Designing a nanobody against a SixA phosphatase

The target is SixA, a putative phosphohistidine phosphatase from Imperialibacter: MVKKLLIVRHAEAGEADHGSKDIERYLTRSGQREAVHTGMYIKRHDLVPNLMVTSSAIRAFQTAQTIAEQIKYPAEEIQEDQELYDASVRIFLRIVNELDVNCQSVLFVGHNPTVSYMAELLTGETVGNMEPGSLVEIHFPMDSWKEVSQNTGKLIQYITPGQIEEDEHRPDN

The starting nanobody, numbered sequentially along its chain, is: QVQLQESGGGLVQAGGSLRLSCAASGSISKNAFMGWYRQAPGKQREFVAISAGRYIKYAGSVKGRFTISRDNAKNTVYLQMNSLEPEDTAVYYCNVYLLGDQYWGQGTQVTVSA

Predicted structure:
Amino acid sequence: MVKKLLIVRHAEAGEADHGSKDIERYLTRSGQREAVHTGMYIKRHDLVPNLMVTSSAIRAFQTAQTIAEQIKYPAEEIQEDQELYDASVRIFLRIVNELDVNCQSVLFVGHNPTVSYMAELLTGETVGNMEPGSLVEIHFPMDSWKEVSQNTGKLIQYITPGQIEEDEHRPDN
Amino acid sequence: QVQLQESGGGLVQAGGSLRLSCAASGSISKNAFMGWYRQAPGKQREFVAISAGRYIKYAGSVKGRFTISRDNAKNTVYLQMNSLEPEDTAVYYCNVYLLGDQYWGQGTQVTVSA
């Protein structure tokens, strides 16, 4: 069986309201649309995960919830992980290594630069800076998440909300 | 279009409690983000608390003293404010985030005297 890891960078967020802290920033209207597109892509391509995990930041949870709505994943089943807000790649890898062996597919919503570095660490591929709301899909030919480490994953795709939107708006003239 | 009506503000002595209510017009998903902001005189509006289903967050300055809750049947969000301090004096605004847009009430004044 193939273990499947989906990494999403949270969608575009606005500036903090005056006096509010970074962790309290909301998605913009554009960011909301990005998360919808990513969720629709996940649904359309049969990428619905067994588990959704998100950073505690409001913008990350809003991204995860919007995706969950598109794929009909129960919002109350979304797991928060407060370590993901300020995670290093090492912390992110440990979280992945601790996943239940019976979990075959997981989607994480996190933050740059860590999500971008994680994708490059696991696959050895150059992904660059992940765009807001973008999705990386990585496959591991192994039975346990504990075996996930540097260069053990195969990069399947990197897809952005813009690419999804362009495909959806192709005219039938 | 969402319309919001706050109530429950008033004058209270330090250490006291107040409960704010915000009724929303129309049908709002139980997973919609509803919450509270406040603006003290001469200061910028700041986040207080937010609720979306079981997801709840508080500003650090109110954590442990304030509790947000909802009655989805009445489309109403509440803010229970305990152990009030003079620094909590502000106009409190109800907020709904829906599909990328934010909606605001007119606000209710809370005044905490020393």
């Amino acid at each position: 069986m193939v273990k499947k890891l989906l990494i999403v960078r949270h969608a575009e967020a606005g500036e903090a309201d005056h006096g509010s802290k970074d962790i309290e920033r909301y998605l913009t209207r554009s960011g909301q649309r990005e998360a919808v597109h990513t969720g629709m892509y996940i649904k359309r391509h049969d990428l619905v995960p067994n588990l959704m995990v998100t950073s505690s930041a409001i913008r990350a949870f809003q991204t995860a919830q919007t995706i969950a709505e598109q794929i009909k994943y129960p919002a109350e089943e979304i797991q928060e992980d407060q370590e993901l807000y300020d995670a290093s790649v090492r912390i992110f890898l440990r979280i992945v290594n601790e996943l239940d062996v019976n979990c075959q597919s997981v989607l994480f919503v996190g933050h740059n630069p860590t999500v971008s570095y994680m994708a490059e660490l696991l696959t050895g591929e150059t992904v660059g800076n992940m765009e807001p709301g973008s999705l990386v899909e990585i496959h591991f030919p192994m039975d346990s998440w504990k075996e996930v480490s540097q260069n053990t994953g195969k990069l399947i795709q990197y897809i952005t909300p813009g690419q999804i939107e362009e495909d959806e708006h192709r005219p039938d003239n | 279009q969402v319309q919001l009506q706050e109530s429950g503000g008033g004058l209270v002595q330090a250490g006291g409690s107040l409960r704010l209510s915000c009724a929303a017009s129309g049908s709002i998903s139980k997973n919609a983000f509803m919450g509270w902001y406040r603006q003290a005189p001469g200061k910028q509006r700041e986040f207080v608390a937010i609720s979306a289903g079981r997801y709840i967050k508080y500003a650090g300055s109110v954590k442990g003293r304030f509790t947000i809750s909802r009655d989805n049947a009445k489309n109403t969000v509440y803010l229970q404010m305990n152990s009030l301090e003079p620094e909590d004096t502000a106009v409190y605004y109800c907020n709904v985030y829906l599909l990328g847009d934010q909606y605001w009430g007119q606000g209710t004044q809370v005044t905490v005297s020393a």

All structures and mutation effects here are computed, not measured.

With the starting design as the reference, does G to F at position 100 make a stronger binder or a weaker one? A much weaker one, by prediction. This CDR3 glycine only grazes the target's T28, R29 and Q32, and with phenylalanine the nanobody cannot be placed reliably. The loop may need glycine's small size or flexibility.

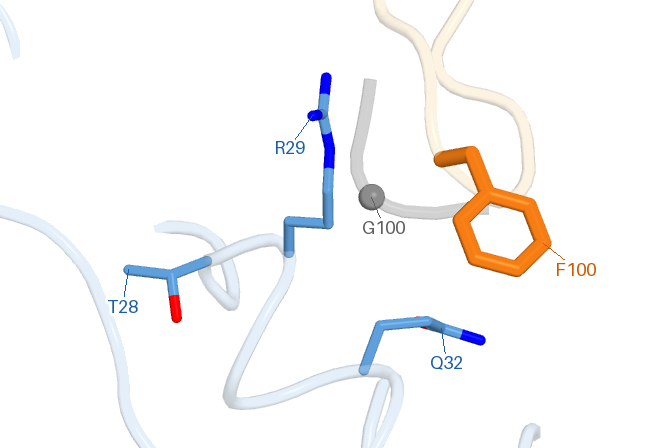
G to F at position 100, overlaid on the reference pose near T28, R29 and Q32, with the old side chain gray, the new orange and target residues blue. Dashes in these pictures mark polar contacts in a single prediction; the text goes by what most predictions agree on, which may be fewer bonds.

How is binding affected by N to F at position 31 together with I to V at position 50? Predicted binding is greatly enhanced, and this candidate becomes the reference. In CDR1, F31 keeps the backbone hydrogen bond to the target's Q65 and adds packing against A75 and E76. In CDR2, the shorter V50 only brushes the target's Y26 and I58, which isoleucine packed against. The nanobody's R45 gains a salt bridge to D17, while its Y37 and Y97 lose hydrogen bonds to Y26 and the L27 backbone. Neither mutation can be credited alone.

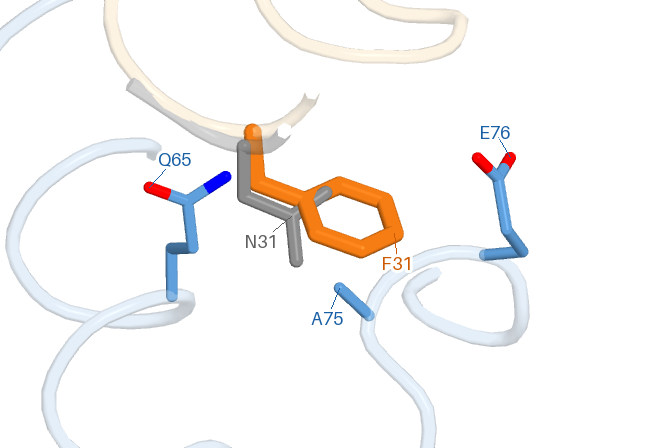
N to F at position 31, with the target's Q65, A75 and E76.

What does Y to V at position 97 do to binding? It sharply weakens it in the model. This CDR3 tyrosine rests against the target's Y26 and Q62 and hydrogen-bonds to Q32. Valine keeps only Y26, probably because it lacks both the reach and the hydroxyl.

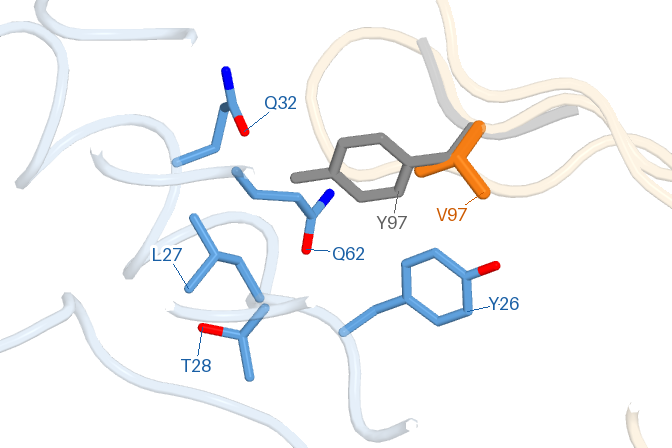
Y to V at position 97, with the target's Y26, Q32 and Q62.

What follows for target engagement from F to Q at position 31? Stronger engagement is predicted, and the mutation joins the reference. Glutamine retains the backbone bond to the target's Q65 and the packing on A75, but gives up E76. The contacts do not explain the gain, though a flexible amide may suit these partly polar surroundings.

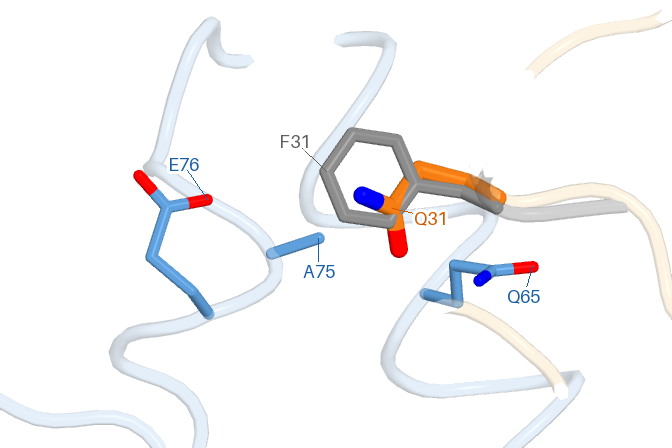
F to Q at position 31, with the target's Q65, A75 and E76.

In this new reference, is G to F at position 100 good or bad news? Bad news: predicted binding suffers badly. The ring now packs against the target's R29, Q32 and R33, and the backbone bonds to R29. However, the nanobody's Y97 loses Q62 and its Q102 loses Y26, suggesting that the bulk displaces neighboring residues.

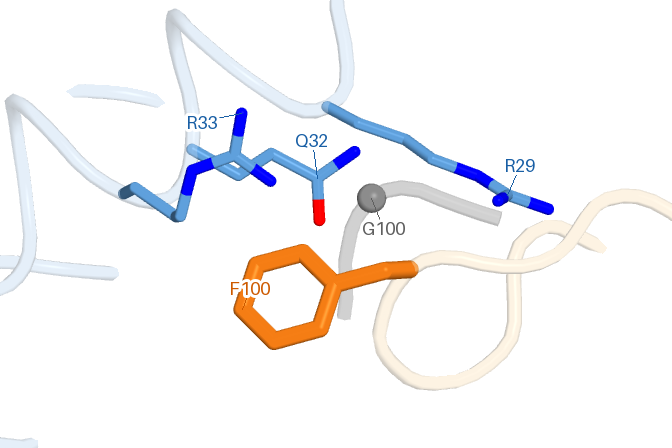
G to F at position 100, with the target's R29, Q32 and R33.

Does A to P at position 59 enhance affinity over the reference? No, computed affinity is greatly diminished. This CDR2 alanine scarcely meets the target's E24, and proline makes no lasting contact. Despite hydrogen bonds gained elsewhere, the nanobody's framework loosens: E46 leaves the target's G19, and F47 loses S20 and I58. Proline's rigid backbone may distort the nearby framework.

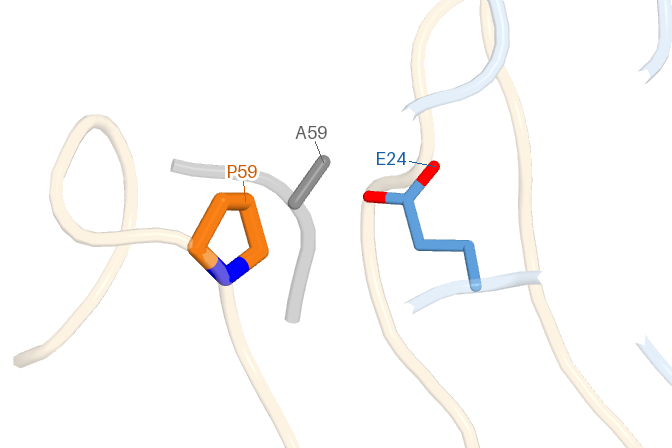
A to P at position 59, with the target's E24.

Does Y to D at position 55 give a stronger or a weaker binder? A far weaker one is predicted, with no dependable pose. This CDR2 tyrosine lies against the target's I58, F61 and E80 and hydrogen-bonds to the S56 backbone. Aspartate removes the ring and probably brings an unwelcome negative charge near E80.

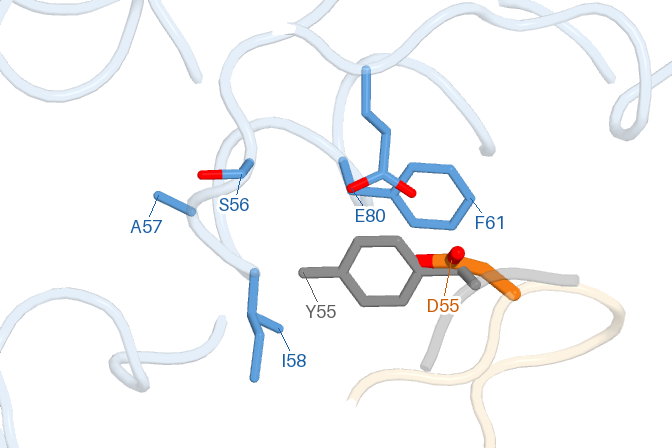
Y to D at position 55, with the target's S56, I58, F61 and E80.

What is the binding consequence of Y to R at position 97? Greatly reduced binding, in the model. Arginine keeps the target's Y26 but loses Q62 and Q32, and the salt bridge from the nanobody's R45 to D17 disappears. Length and hydrogen-bond donors apparently cannot replace a flat ring here.

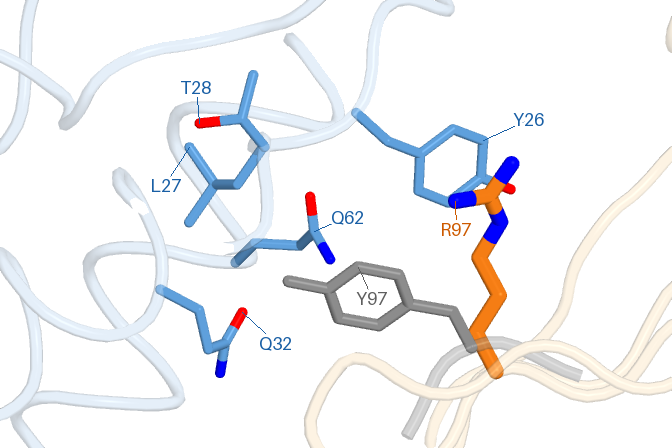
Y to R at position 97, with the target's Y26, Q32 and Q62.

What does G to Y at position 100 do to binding? It is expected to weaken it severely. Where glycine hardly touched, tyrosine packs against the target's R29, Q32 and R33 and makes backbone hydrogen bonds to R29 and Q32. As with phenylalanine, the nanobody's Q102 loses Y26. More local contact need not mean a better interface.

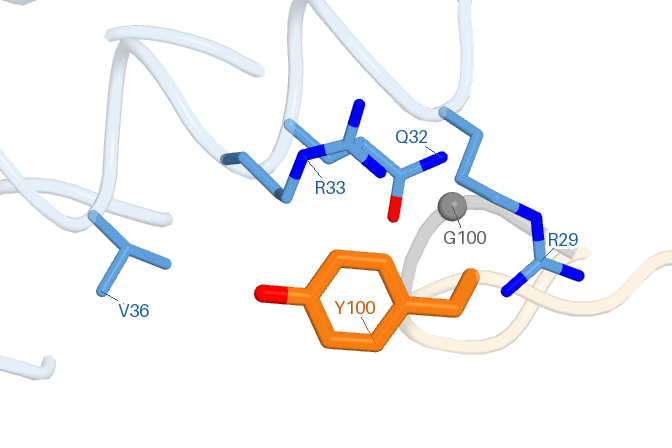
G to Y at position 100, with the target's R29, Q32 and R33.

How does engagement respond to G to S at position 100? It is predicted to be far weaker. Glycine's light touch on the target's R29 and Q32 gives way to an uncertain pose. Since even serine is costly, the loop may require a backbone conformation or close fit that only glycine allows.

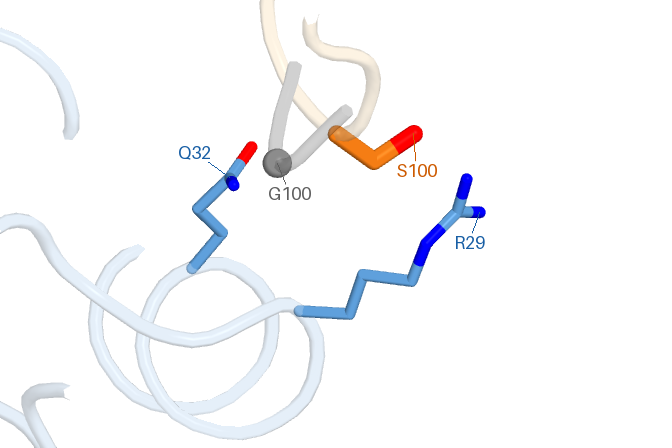
G to S at position 100, with the target's R29 and Q32.

Is A to S at position 52 good or bad news? Neutral news: predicted binding is about the same, and the reference stands. This CDR2 alanine skims the target's Q65, whereas serine hydrogen-bonds to it, and the nanobody's F33 also packs there. But the nanobody's Q31 loses Q65 and A75, so gains and losses plausibly cancel.

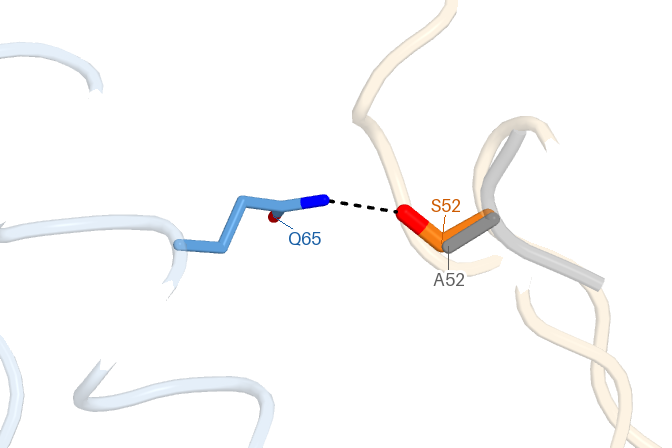
A to S at position 52, with the target's Q65.

Does F to Y at position 33, combined with Y to E at position 55, enhance affinity? No, predicted affinity falls steeply, and no convincing pose remains. In the reference, both rings lie against the target's I58 and F61, with CDR1's F33 also reaching Q62. Glutamate near the target's E80 is a plausible culprit, but the added hydroxyl at 33 could also contribute.

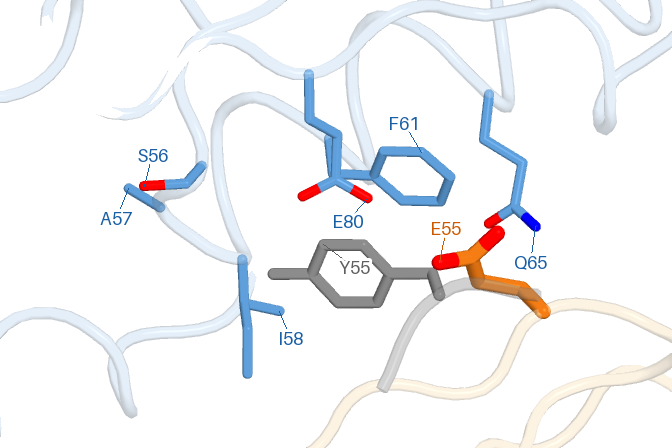
Y to E at position 55, with the target's S56, I58, F61 and E80.

Is the candidate with Q to M at position 102 a stronger binder or a weaker one? A stronger one, by prediction, and it becomes the reference. Both CDR3 side chains pack against the target's Y26, but nonpolar methionine probably suits the aromatic ring better. The nanobody's F33 now reaches Y26 too, and its Y97 regains the bond to the L27 backbone.

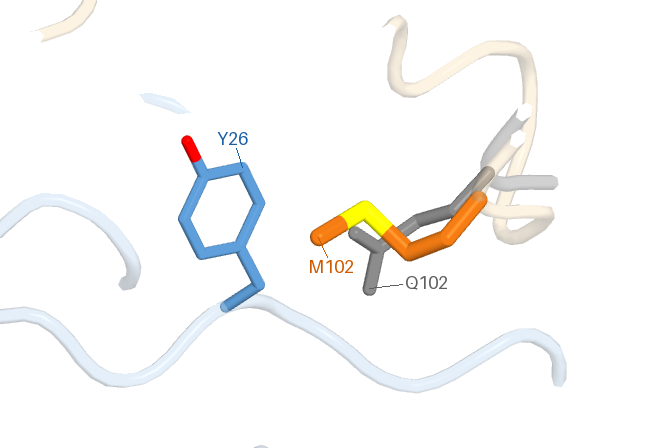
Q to M at position 102, with the target's Y26.

How is binding affected by Y to Q at position 97? Modelled binding is reduced. Glutamine keeps the target's Y26 and the L27 backbone bond, and hydrogen-bonds to Q62. It loses the Q32 bond and the packing on L27 and Q62. The amide seems to replace only part of tyrosine's role.

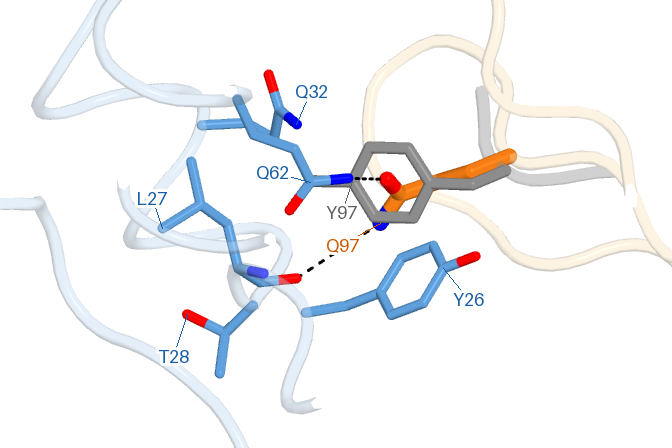
Y to Q at position 97, with the target's Y26, L27, Q32 and Q62.

What does L to W at position 99 do to binding? Nothing notable: predicted binding holds steady, so leucine stays. In CDR3, leucine just brushes the target's R29 and Q32, while tryptophan packs against Q32 and V36. There appears to be room here, but little reward for filling it.

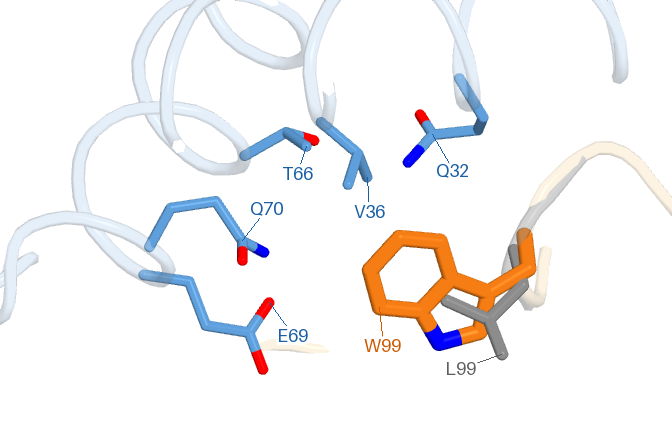
L to W at position 99, with the target's Q32 and V36.

What follows for engagement from Y to I at position 55? Much weaker engagement is expected. Isoleucine keeps the target's F61 but loses I58, E80 and the S56 backbone bond. Hydrophobicity alone seems insufficient without tyrosine's reach and hydroxyl.

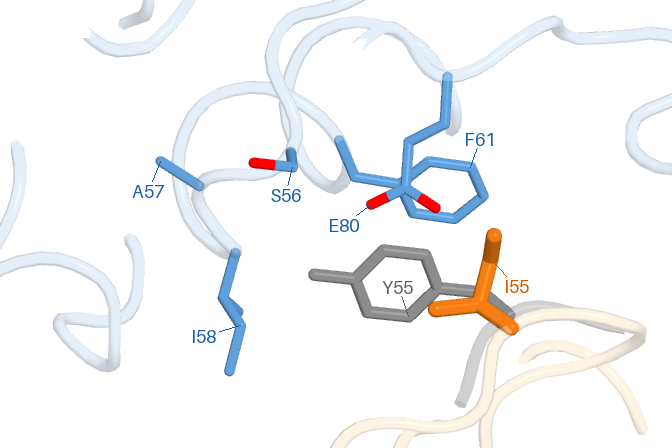
Y to I at position 55, with the target's S56, I58, F61 and E80.

Is F to V at position 33 good or bad news? Bad news: predicted binding drops sharply, leaving no trustworthy pose. Phenylalanine spans the target's Y26, I58, F61 and Q62, and valine is probably too small to fill that space.

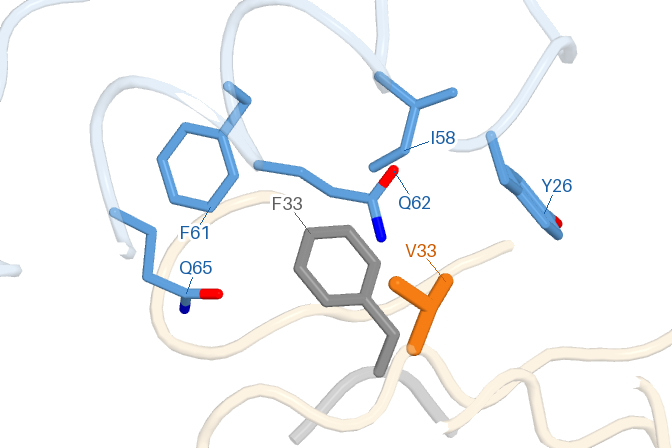
F to V at position 33, with the target's Y26, I58, F61 and Q62.

Does Y to D at position 97, with L to I at position 99, enhance affinity? No, computed affinity is far lower and the pose is unresolved. Y97 engaged the target's Y26, L27, Q32 and Q62, whereas L99 was peripheral. The other mutations at 97 make losing tyrosine the likelier cause, although this pair cannot separate the effects.

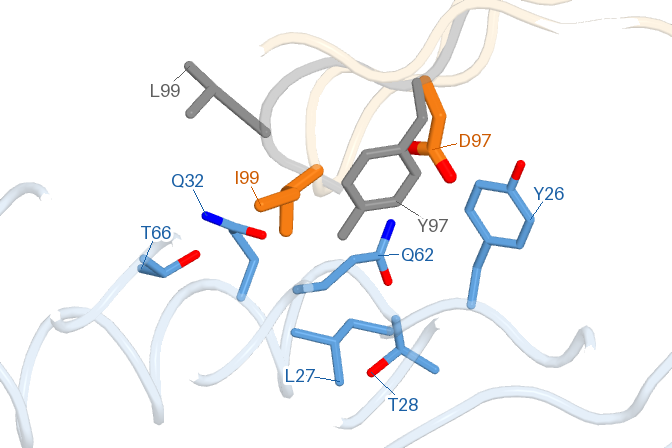
Y to D at position 97 and L to I at position 99, overlaid on the reference pose near the target's Y26, L27, Q32 and Q62.

The best design carries N to Q at position 31, I to V at position 50 and Q to M at position 102. It has a confidently modelled interface and is predicted to bind far better than the start.

Its sequence is: QVQLQESGGGLVQAGGSLRLSCAASGSISKQAFMGWYRQAPGKQREFVAVSAGRYIKYAGSVKGRFTISRDNAKNTVYLQMNSLEPEDTAVYYCNVYLLGDMYWGQGTQVTVSA

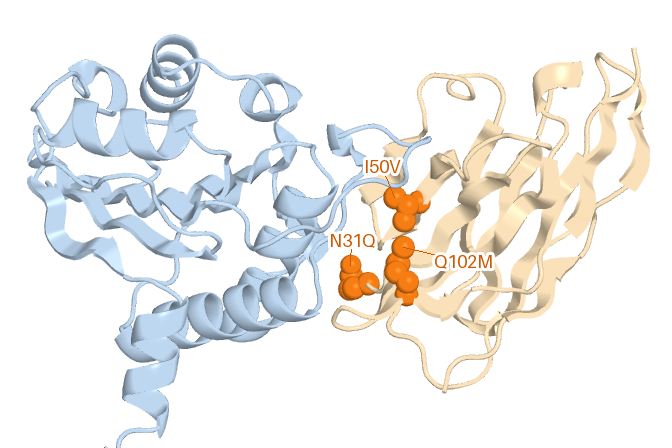
The final complex, with the target pale blue, the nanobody pale orange and side chains that differ from the start as orange spheres.

The predictions favor a nanobody that covers the target's Y26, I58, F61 and Q62 with aromatic side chains: phenylalanine at 33, and tyrosines at 55 and 97 that combine packing with hydrogen bonds. Around these, they favor methionine over glutamine at 102, against Y26, and glutamine over phenylalanine at 31, beside Q65 and A75. Salt bridges from the nanobody's R45, K57 and D101 to the target's D17, E80 and R29 complete the modelled interface, though none is tested directly.

The predictions argue against replacing the key aromatics with small or charged residues, putting proline at 59, or giving up glycine at 100. Extra contacts at 52 and 99 bring no expected benefit, and a new contact is best judged alongside those it displaces.